The binder covers a mostly helical surface on a TNase-like domain-containing protein from Thermoactinomyces. Exposed leucines and a phenylalanine form its center, with a short loop on one side and basic side chains on another.

Target: MPPVNKRIPIEVVRVIDGDTLKIKRNQKLERVRLLYIDAPELNSANLLEHFKALEARKYIVSLIHRGRSVTIEQGAFKRDHYGRILAHVYVDDMHLQPLLLKRGLARCVIPNRARKLKSERKYLKEFRRLEIMAQKAGRGIWEYEQNNGTILSQVKSIQS

Starting 88-residue minibinder: MKIKLSKKTKKEVIEAAEKYGAENPDDEPLIQSAEVIIKEVEKNKANLQKVLLLINKYRKFDPELYKALAKLMAIIIKALENGDGDDD

A model of the two together, with the target as the first chain:
Amino acid sequence: MPPVNKRIPIEVVRVIDGDTLKIKRNQKLERVRLLYIDAPELNSANLLEHFKALEARKYIVSLIHRGRSVTIEQGAFKRDHYGRILAHVYVDDMHLQPLLLKRGLARCVIPNRARKLKSERKYLKEFRRLEIMAQKAGRGIWEYEQNNGTILSQVKSIQS
Amino acid sequence: MKIKLSKKTKKEVIEAAEKYGAENPDDEPLIQSAEVIIKEVEKNKANLQKVLLLINKYRKFDPELYKALAKLMAIIIKALENGDGDDD
């Protein structure tokens, strides 16, 4: 698999949540948004969503704590509307997005523009497959799956 | 059974969450956890047990986080035992 973009070493200052990091790069503070995934929201008023968000954040913290290096690889779209760096994140060469997806700690979110890009197709196919595996195994956010709706909304309805 | 915890109890829970954040600046601030827990227990007092089960998942995963969340629950449990939530 040929590299699309160069991986750049970064210093993680804080894991904000399961899809956002605060980093230091060239002596400047920045935020990284993890490409193609959506983690549960830490600020959710929904009990299960909030606790799944804590679980996702803590998983990333544990990986970064044990790891020796963190690198990012930006995709075709460099930044979002908020100025966050859009990237794949690696801890000791372990690709973070797949790790989160297969544990049910995030969902796959694929915009139509990314689907049209040949360079992204391999990642997107892998990400969706891992999400489906997590769904079938009832992992993480998929743990309370029912036949009658979206899996996340079913988790939220358990909150009464 | 829907209840309403006193302002004193809510303040104690929030202050405990703030103390954890001050002592553990690299961890998640627990203020949102405190607010979600309070809201869930106020929706239905029986949800106390559901919250305890969820928190218990952290016993092995992150013992320090578990202890902090358990302290928040202990404040609520003690208040309920003393008749809080029966007001008005």

All structures and binding outcomes here are computational estimates, and none has been measured. Each round makes substitutions in the binder and is compared with the baseline, the best design so far.

## Round 1: D27E and V36T

Binder D27, in a loop, hydrogen-bonds to target R14 through backbone and forms a salt bridge with target K58; V36, on helix 2, packs against target A45 and L47. With D27E and V36T, the design ranks far worse. No reliable pose emerges, though a longer acid could misalign the loop and a hydroxyl may suit the nonpolar patch poorly.

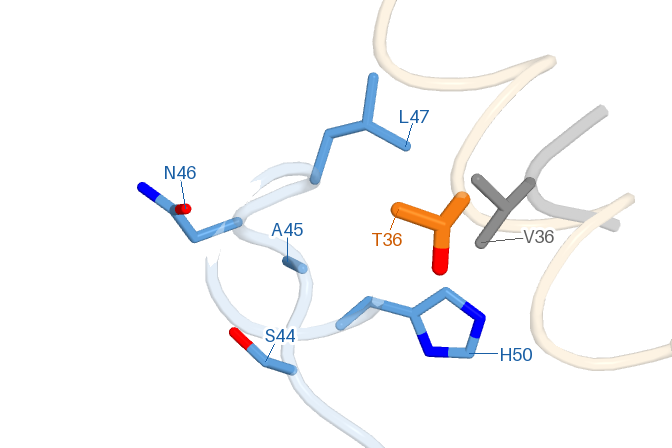
V36T near target A45, L47 and H50, with the old side chain gray, the new one orange and target residues blue. These views use one predicted model apiece and draw its polar contacts as dashes; the text goes by what most predictions agree on, which may be fewer bonds.

## Round 2: E28Q, F61Y and D62N

Binder E28 lies against target L42 and L54 and pairs with target R57, while F61 packs on target K58 and D62 balances that lysine's charge. The calculation strongly disfavors E28Q, F61Y and D62N together. Y61 gains hydrogen bonds to target E55 and K58, but Q28 has no lasting contact and N62 only packs. Losing the salt bridges probably outweighs the gain.

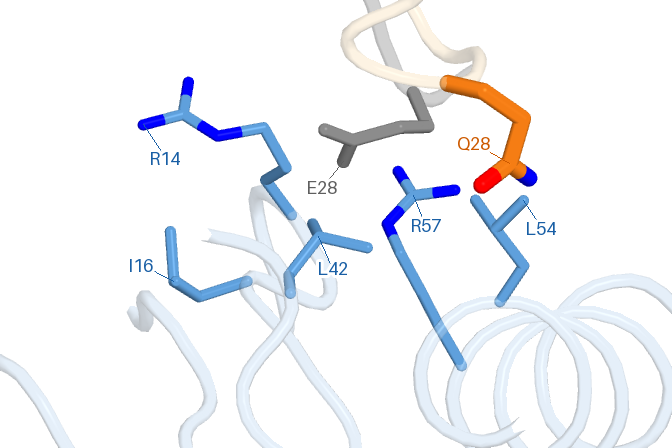
E28Q near target L42, L54 and R57.

## Round 3: K57R and Y58Q

On helix 3, binder K57 pairs with target E143, close to the like-charged target K52. Y58 packs on target F51 and hydrogen-bonds to its backbone. K57R with Y58Q scores below the baseline. The arginine keeps the salt bridge, and Q58 still touches F51 without the hydrogen bond. A polar amide may be a poorer cover for that ring.

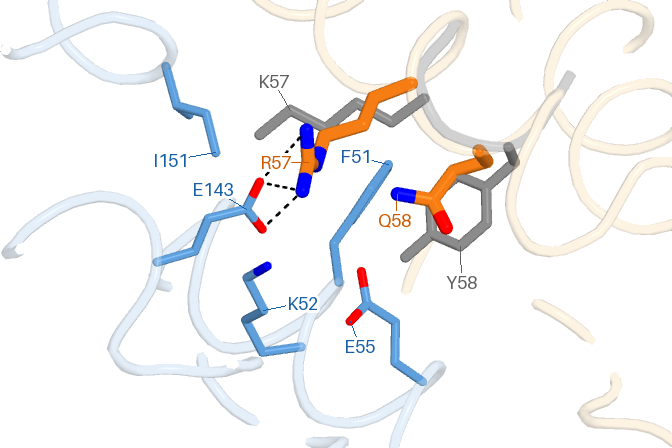
K57R and Y58Q near target F51, K52 and E143.

## Round 4: D26S and I37V

Binder D26 makes a backbone hydrogen bond with target R57, and I37 rests on target F51. Combining D26S and I37V is computed to be very unfavorable. Serine preserves the bond, but valine falls short of F51, and binder P29 replaces E28 against target L54 and R57. The loop's rearrangement, perhaps prompted by its lost charge, may contribute.

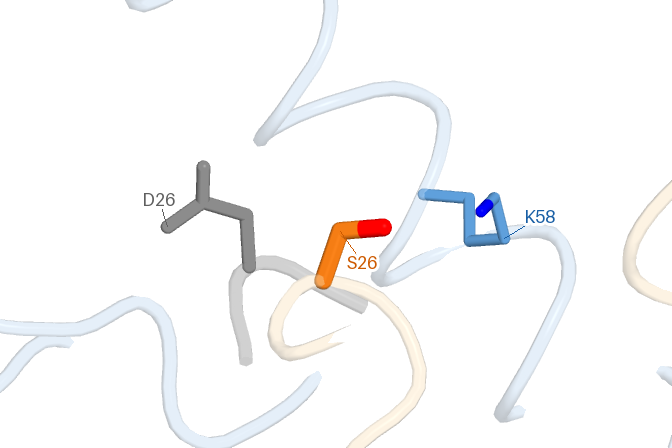
D26S near target K58.

## Round 5: E28M and E40M

E28M replaces the binder's salt-bridge partner for target R57, and E40M a glutamate lying against target L47. The pair ranks far below the baseline, and the model cannot place the binder with confidence. Methionine could supply packing, but no negative charge for the basic patch.

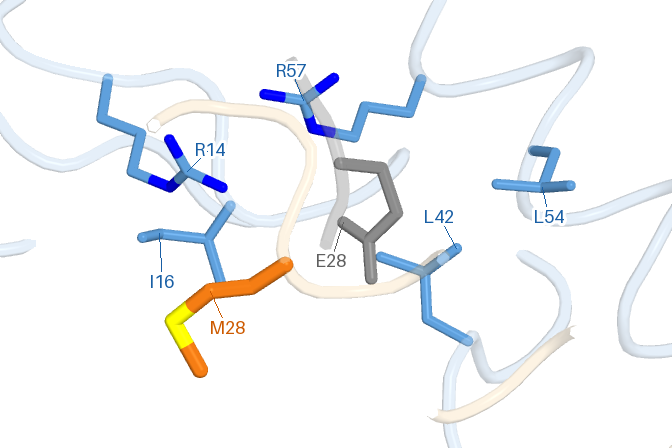
E28M near target L42, L54 and R57.

## Round 6: Q32F, V36Q and D62N

Binder Q32 hydrogen-bonds to the backbone of target N43 and S44 and packs on target H50. V36 covers target A45 and L47, and D62 pairs with target K58. Q32F, V36Q and D62N are heavily disfavored, leaving the pose uncertain. Each is suspect: phenylalanine cannot make the amide's hydrogen bonds, glutamine adds polarity to a nonpolar contact, and asparagine lacks charge.

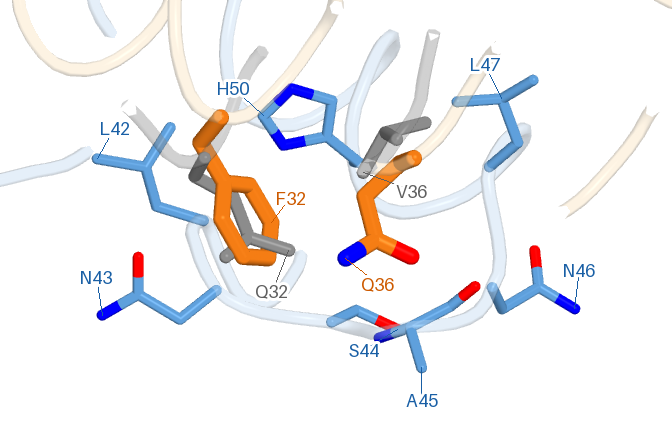
Q32F and V36Q near target N43, S44, A45, L47 and H50.

## Round 7: P29F and N47L

Binder P29 only grazes target R14, and binder N47 has no consistent target contact. P29F with N47L scores far below the baseline and yields no dependable pose. The old contacts do not explain this, although proline may help shape the loop.

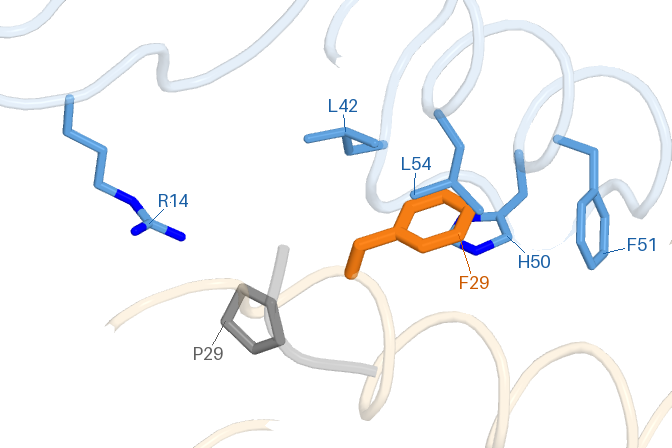
P29F near target R14, L42, H50 and L54.

## Round 8: D27E, S33D and F61Y

Binder D27 engages target R14 and K58, S33 hydrogen-bonds to target H50, and F61 leans on target K58. D27E, S33D and F61Y together rank much worse, without a trustworthy pose. Aspartate may fit poorly in the serine's small space, but D27E, shared with round 1, could also be responsible.

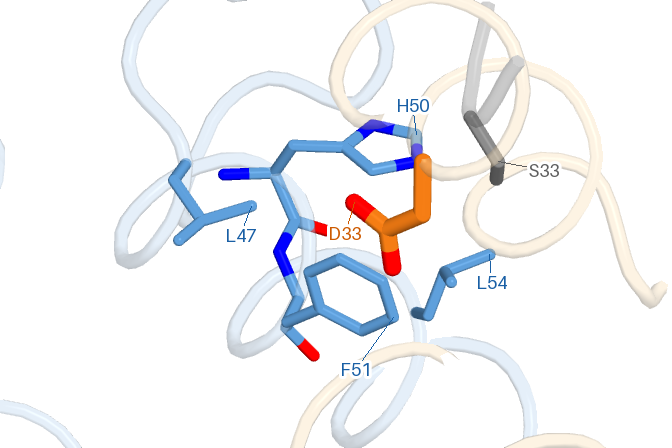
S33D near target L47, H50 and F51.

## Round 9: N47T and L54A

Binder L54 spans target L47, L48 and F51, whereas binder N47 stays clear of the target. The calculation finds N47T with L54A strongly unfavorable. T47 gains no contact, and A54 reaches only F51. The pose shifts, with binder E28 trading target R57 for R14. Alanine probably leaves too much of the hydrophobic center uncovered.

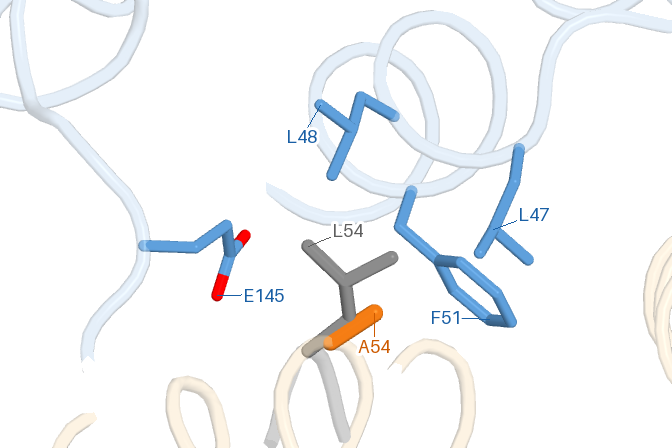
L54A near target L47, L48 and F51.

## Round 10: L54Q and Y58M

L54Q replaces that same central binder leucine, and Y58M the tyrosine that packs and hydrogen-bonds at target F51. This design ranks better and becomes the baseline. Q54 still spans target L47, L48 and F51, and M58 packs on F51, although the tyrosine's hydrogen bond and binder I37's contact are gone. Glutamine's methylenes and a flexible, nonpolar methionine may fit the ring comfortably, but their contributions cannot be separated.

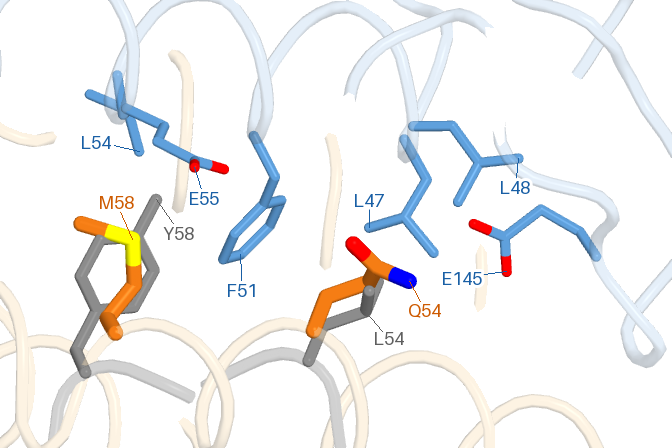
L54Q and Y58M near target L47, L48, F51 and L54.

## Round 11: E28K and Q54L

Binder E28 now packs on target R57, and Q54 covers target L47, L48 and F51. E28K with the reversion Q54L is disfavored by the calculation. Leucine keeps those contacts and adds target Y144, but K28 loses hold of the target. Repulsion from target R57 is a plausible cause, though the reversion may share the cost.

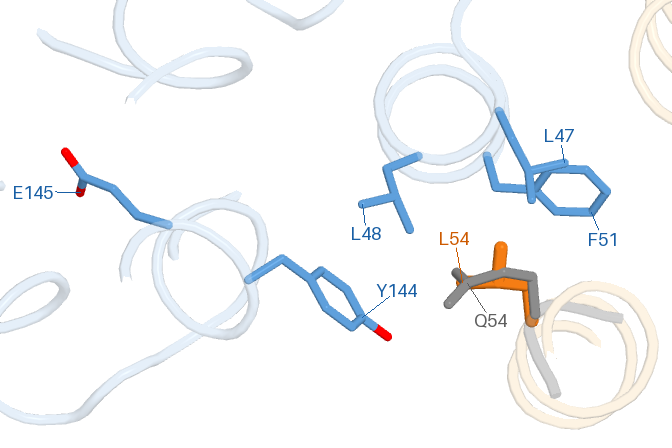
Q54L near target L47, L48, F51 and Y144.

## Round 12: D27L and I37L

In this baseline, binder D27 pairs with target R57 and K58 and keeps its backbone bond to target R14; I37 makes no regular contact. D27L and I37L score far lower, and no convincing pose is found. Putting leucine in place of an acid among basic residues seems the likelier problem.

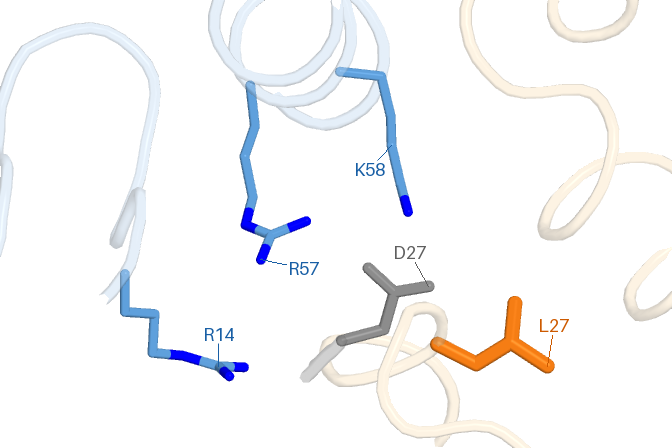
D27L near target R14, R57 and K58.

## Round 13: A46K, K50L and F61I

Along helix 3, binder A46 is away from the target, K50 lies on target L47, and F61 touches target E55, K58 and Y59. A46K, K50L and F61I are favored by the calculation and are all carried forward. K46 makes no steady contact, L50 packs on target L47, and I61 keeps target E55 and K58. Binder D26 loses its bond to target R57. Leucine against leucine is an appealing explanation, but remains untested alone.

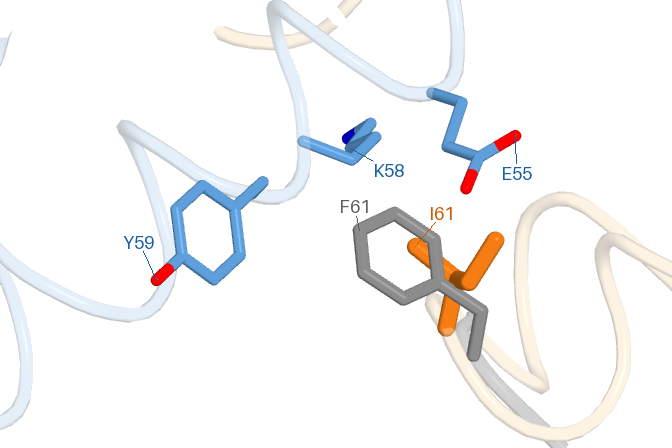
F61I near target E55, K58 and Y59.

## Round 14: E18K and K57R

Binder E18, on helix 1, is outside the interface, and K57 pairs with target E143. With E18K and K57R the ranking is essentially unchanged, so the baseline stands. K18 stays uninvolved, while the arginine keeps the salt bridge and adds a hydrogen bond to target Y144. Either basic side chain appears adequate here.

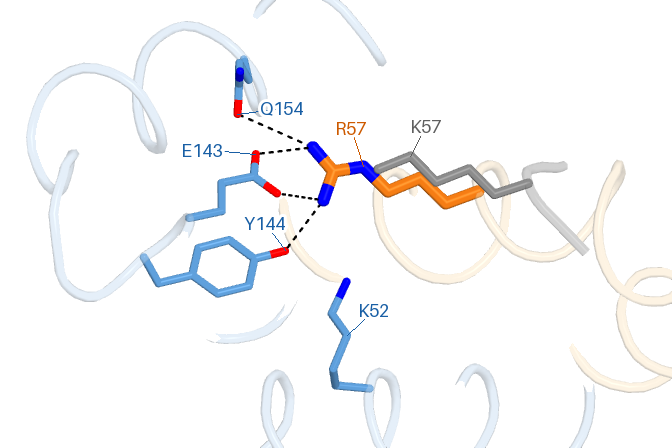
K57R near target K52, E143 and Y144.

## Round 15: I31V, I37F and K57R

Binder I31 has no stable target contact, I37 is back against target F51, and K57 faces target E143. I31V, I37F and K57R score about level with the baseline and are not retained. F37 and the arginine keep their predecessors' partners, while small gains at target L42 and R57 may offset losses at target A45, L54 and K58.

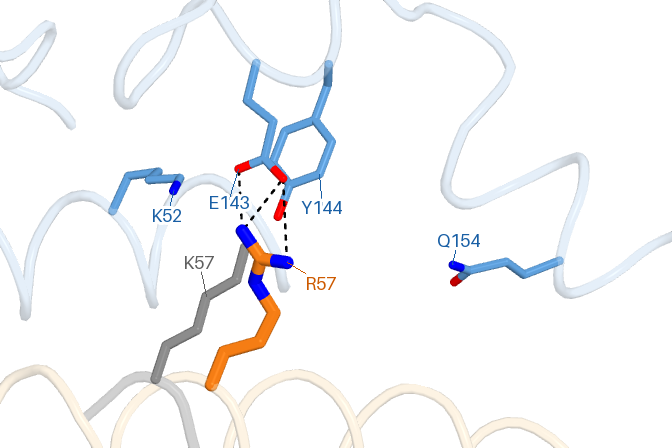
K57R near target K52 and E143.

## Round 16: M58I and L65W

Binder M58 now rests on target L54, and L65, on helix 4, on target K58. M58I with L65W ranks worse. I58 touches target F51 and K58, and W65 reaches target L54 and K58, but the pose shifts and binder Q32 loses its hydrogen bonds to target N43 and S44. The added bulk may displace the binder from that loop.

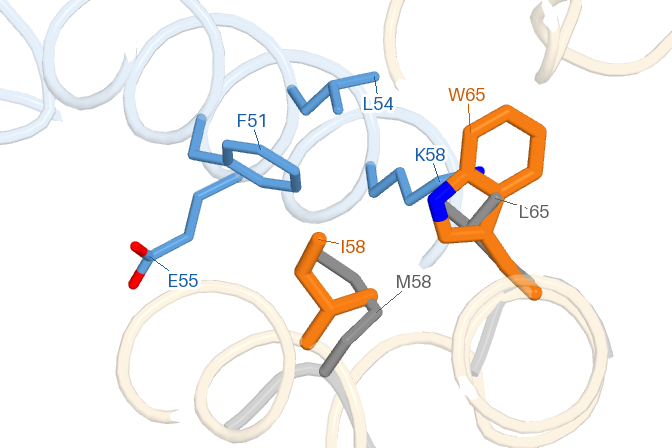
M58I and L65W near target F51, L54 and K58.

## What this target wants

The best design comes from round 13. It carries A46K, K50L, L54Q, Y58M and F61I and is predicted to bind better than the start, with a confidently modelled interface.

Final sequence: MKIKLSKKTKKEVIEAAEKYGAENPDDEPLIQSAEVIIKEVEKNKKNLQLVLLQINKMRKIDPELYKALAKLMAIIIKALENGDGDDD

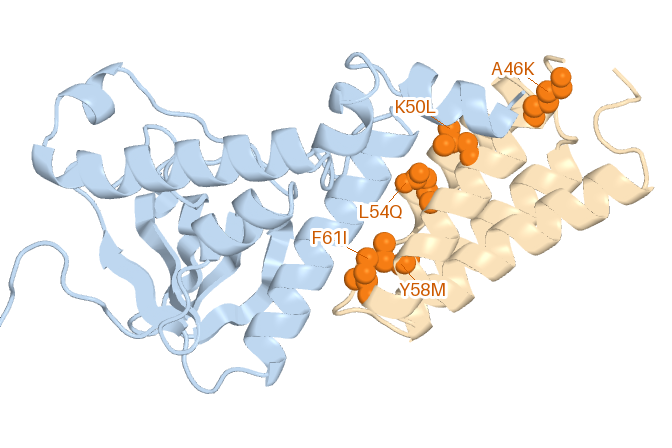
The final complex, target pale blue and binder pale orange, with side chains that differ from the start as orange spheres.

Because substitutions always came in groups, preferences at single positions are inferences. The predictions favor medium-sized, mostly nonpolar side chains over the target's hydrophobic center: binder V36, L50 and V51 on target L47; I37, I55 and L69 on target F51; and M58 on target L54. Binder position 54 seems to need length more than hydrophobicity, since glutamine spans target L47, L48 and F51 and, in the final model, hydrogen-bonds to target Y144.

Around that center, the predictions favor keeping binder D26, D27, E28 and D62 acidic near target R14, R57 and K58, with D27 and D62 making the final salt bridges there and I61 and L65 packing on target K58. They also favor binder Q32's amide at the backbone of target N43 and S44, the small S33 at target H50, and lysine or arginine at binder position 57 opposite target E143.

The changes to avoid, by these calculations, are removing or reversing those negative charges, replacing binder P29 or Q32 with a large ring, shrinking binder position 54, and adding bulk around binder positions 58 and 65.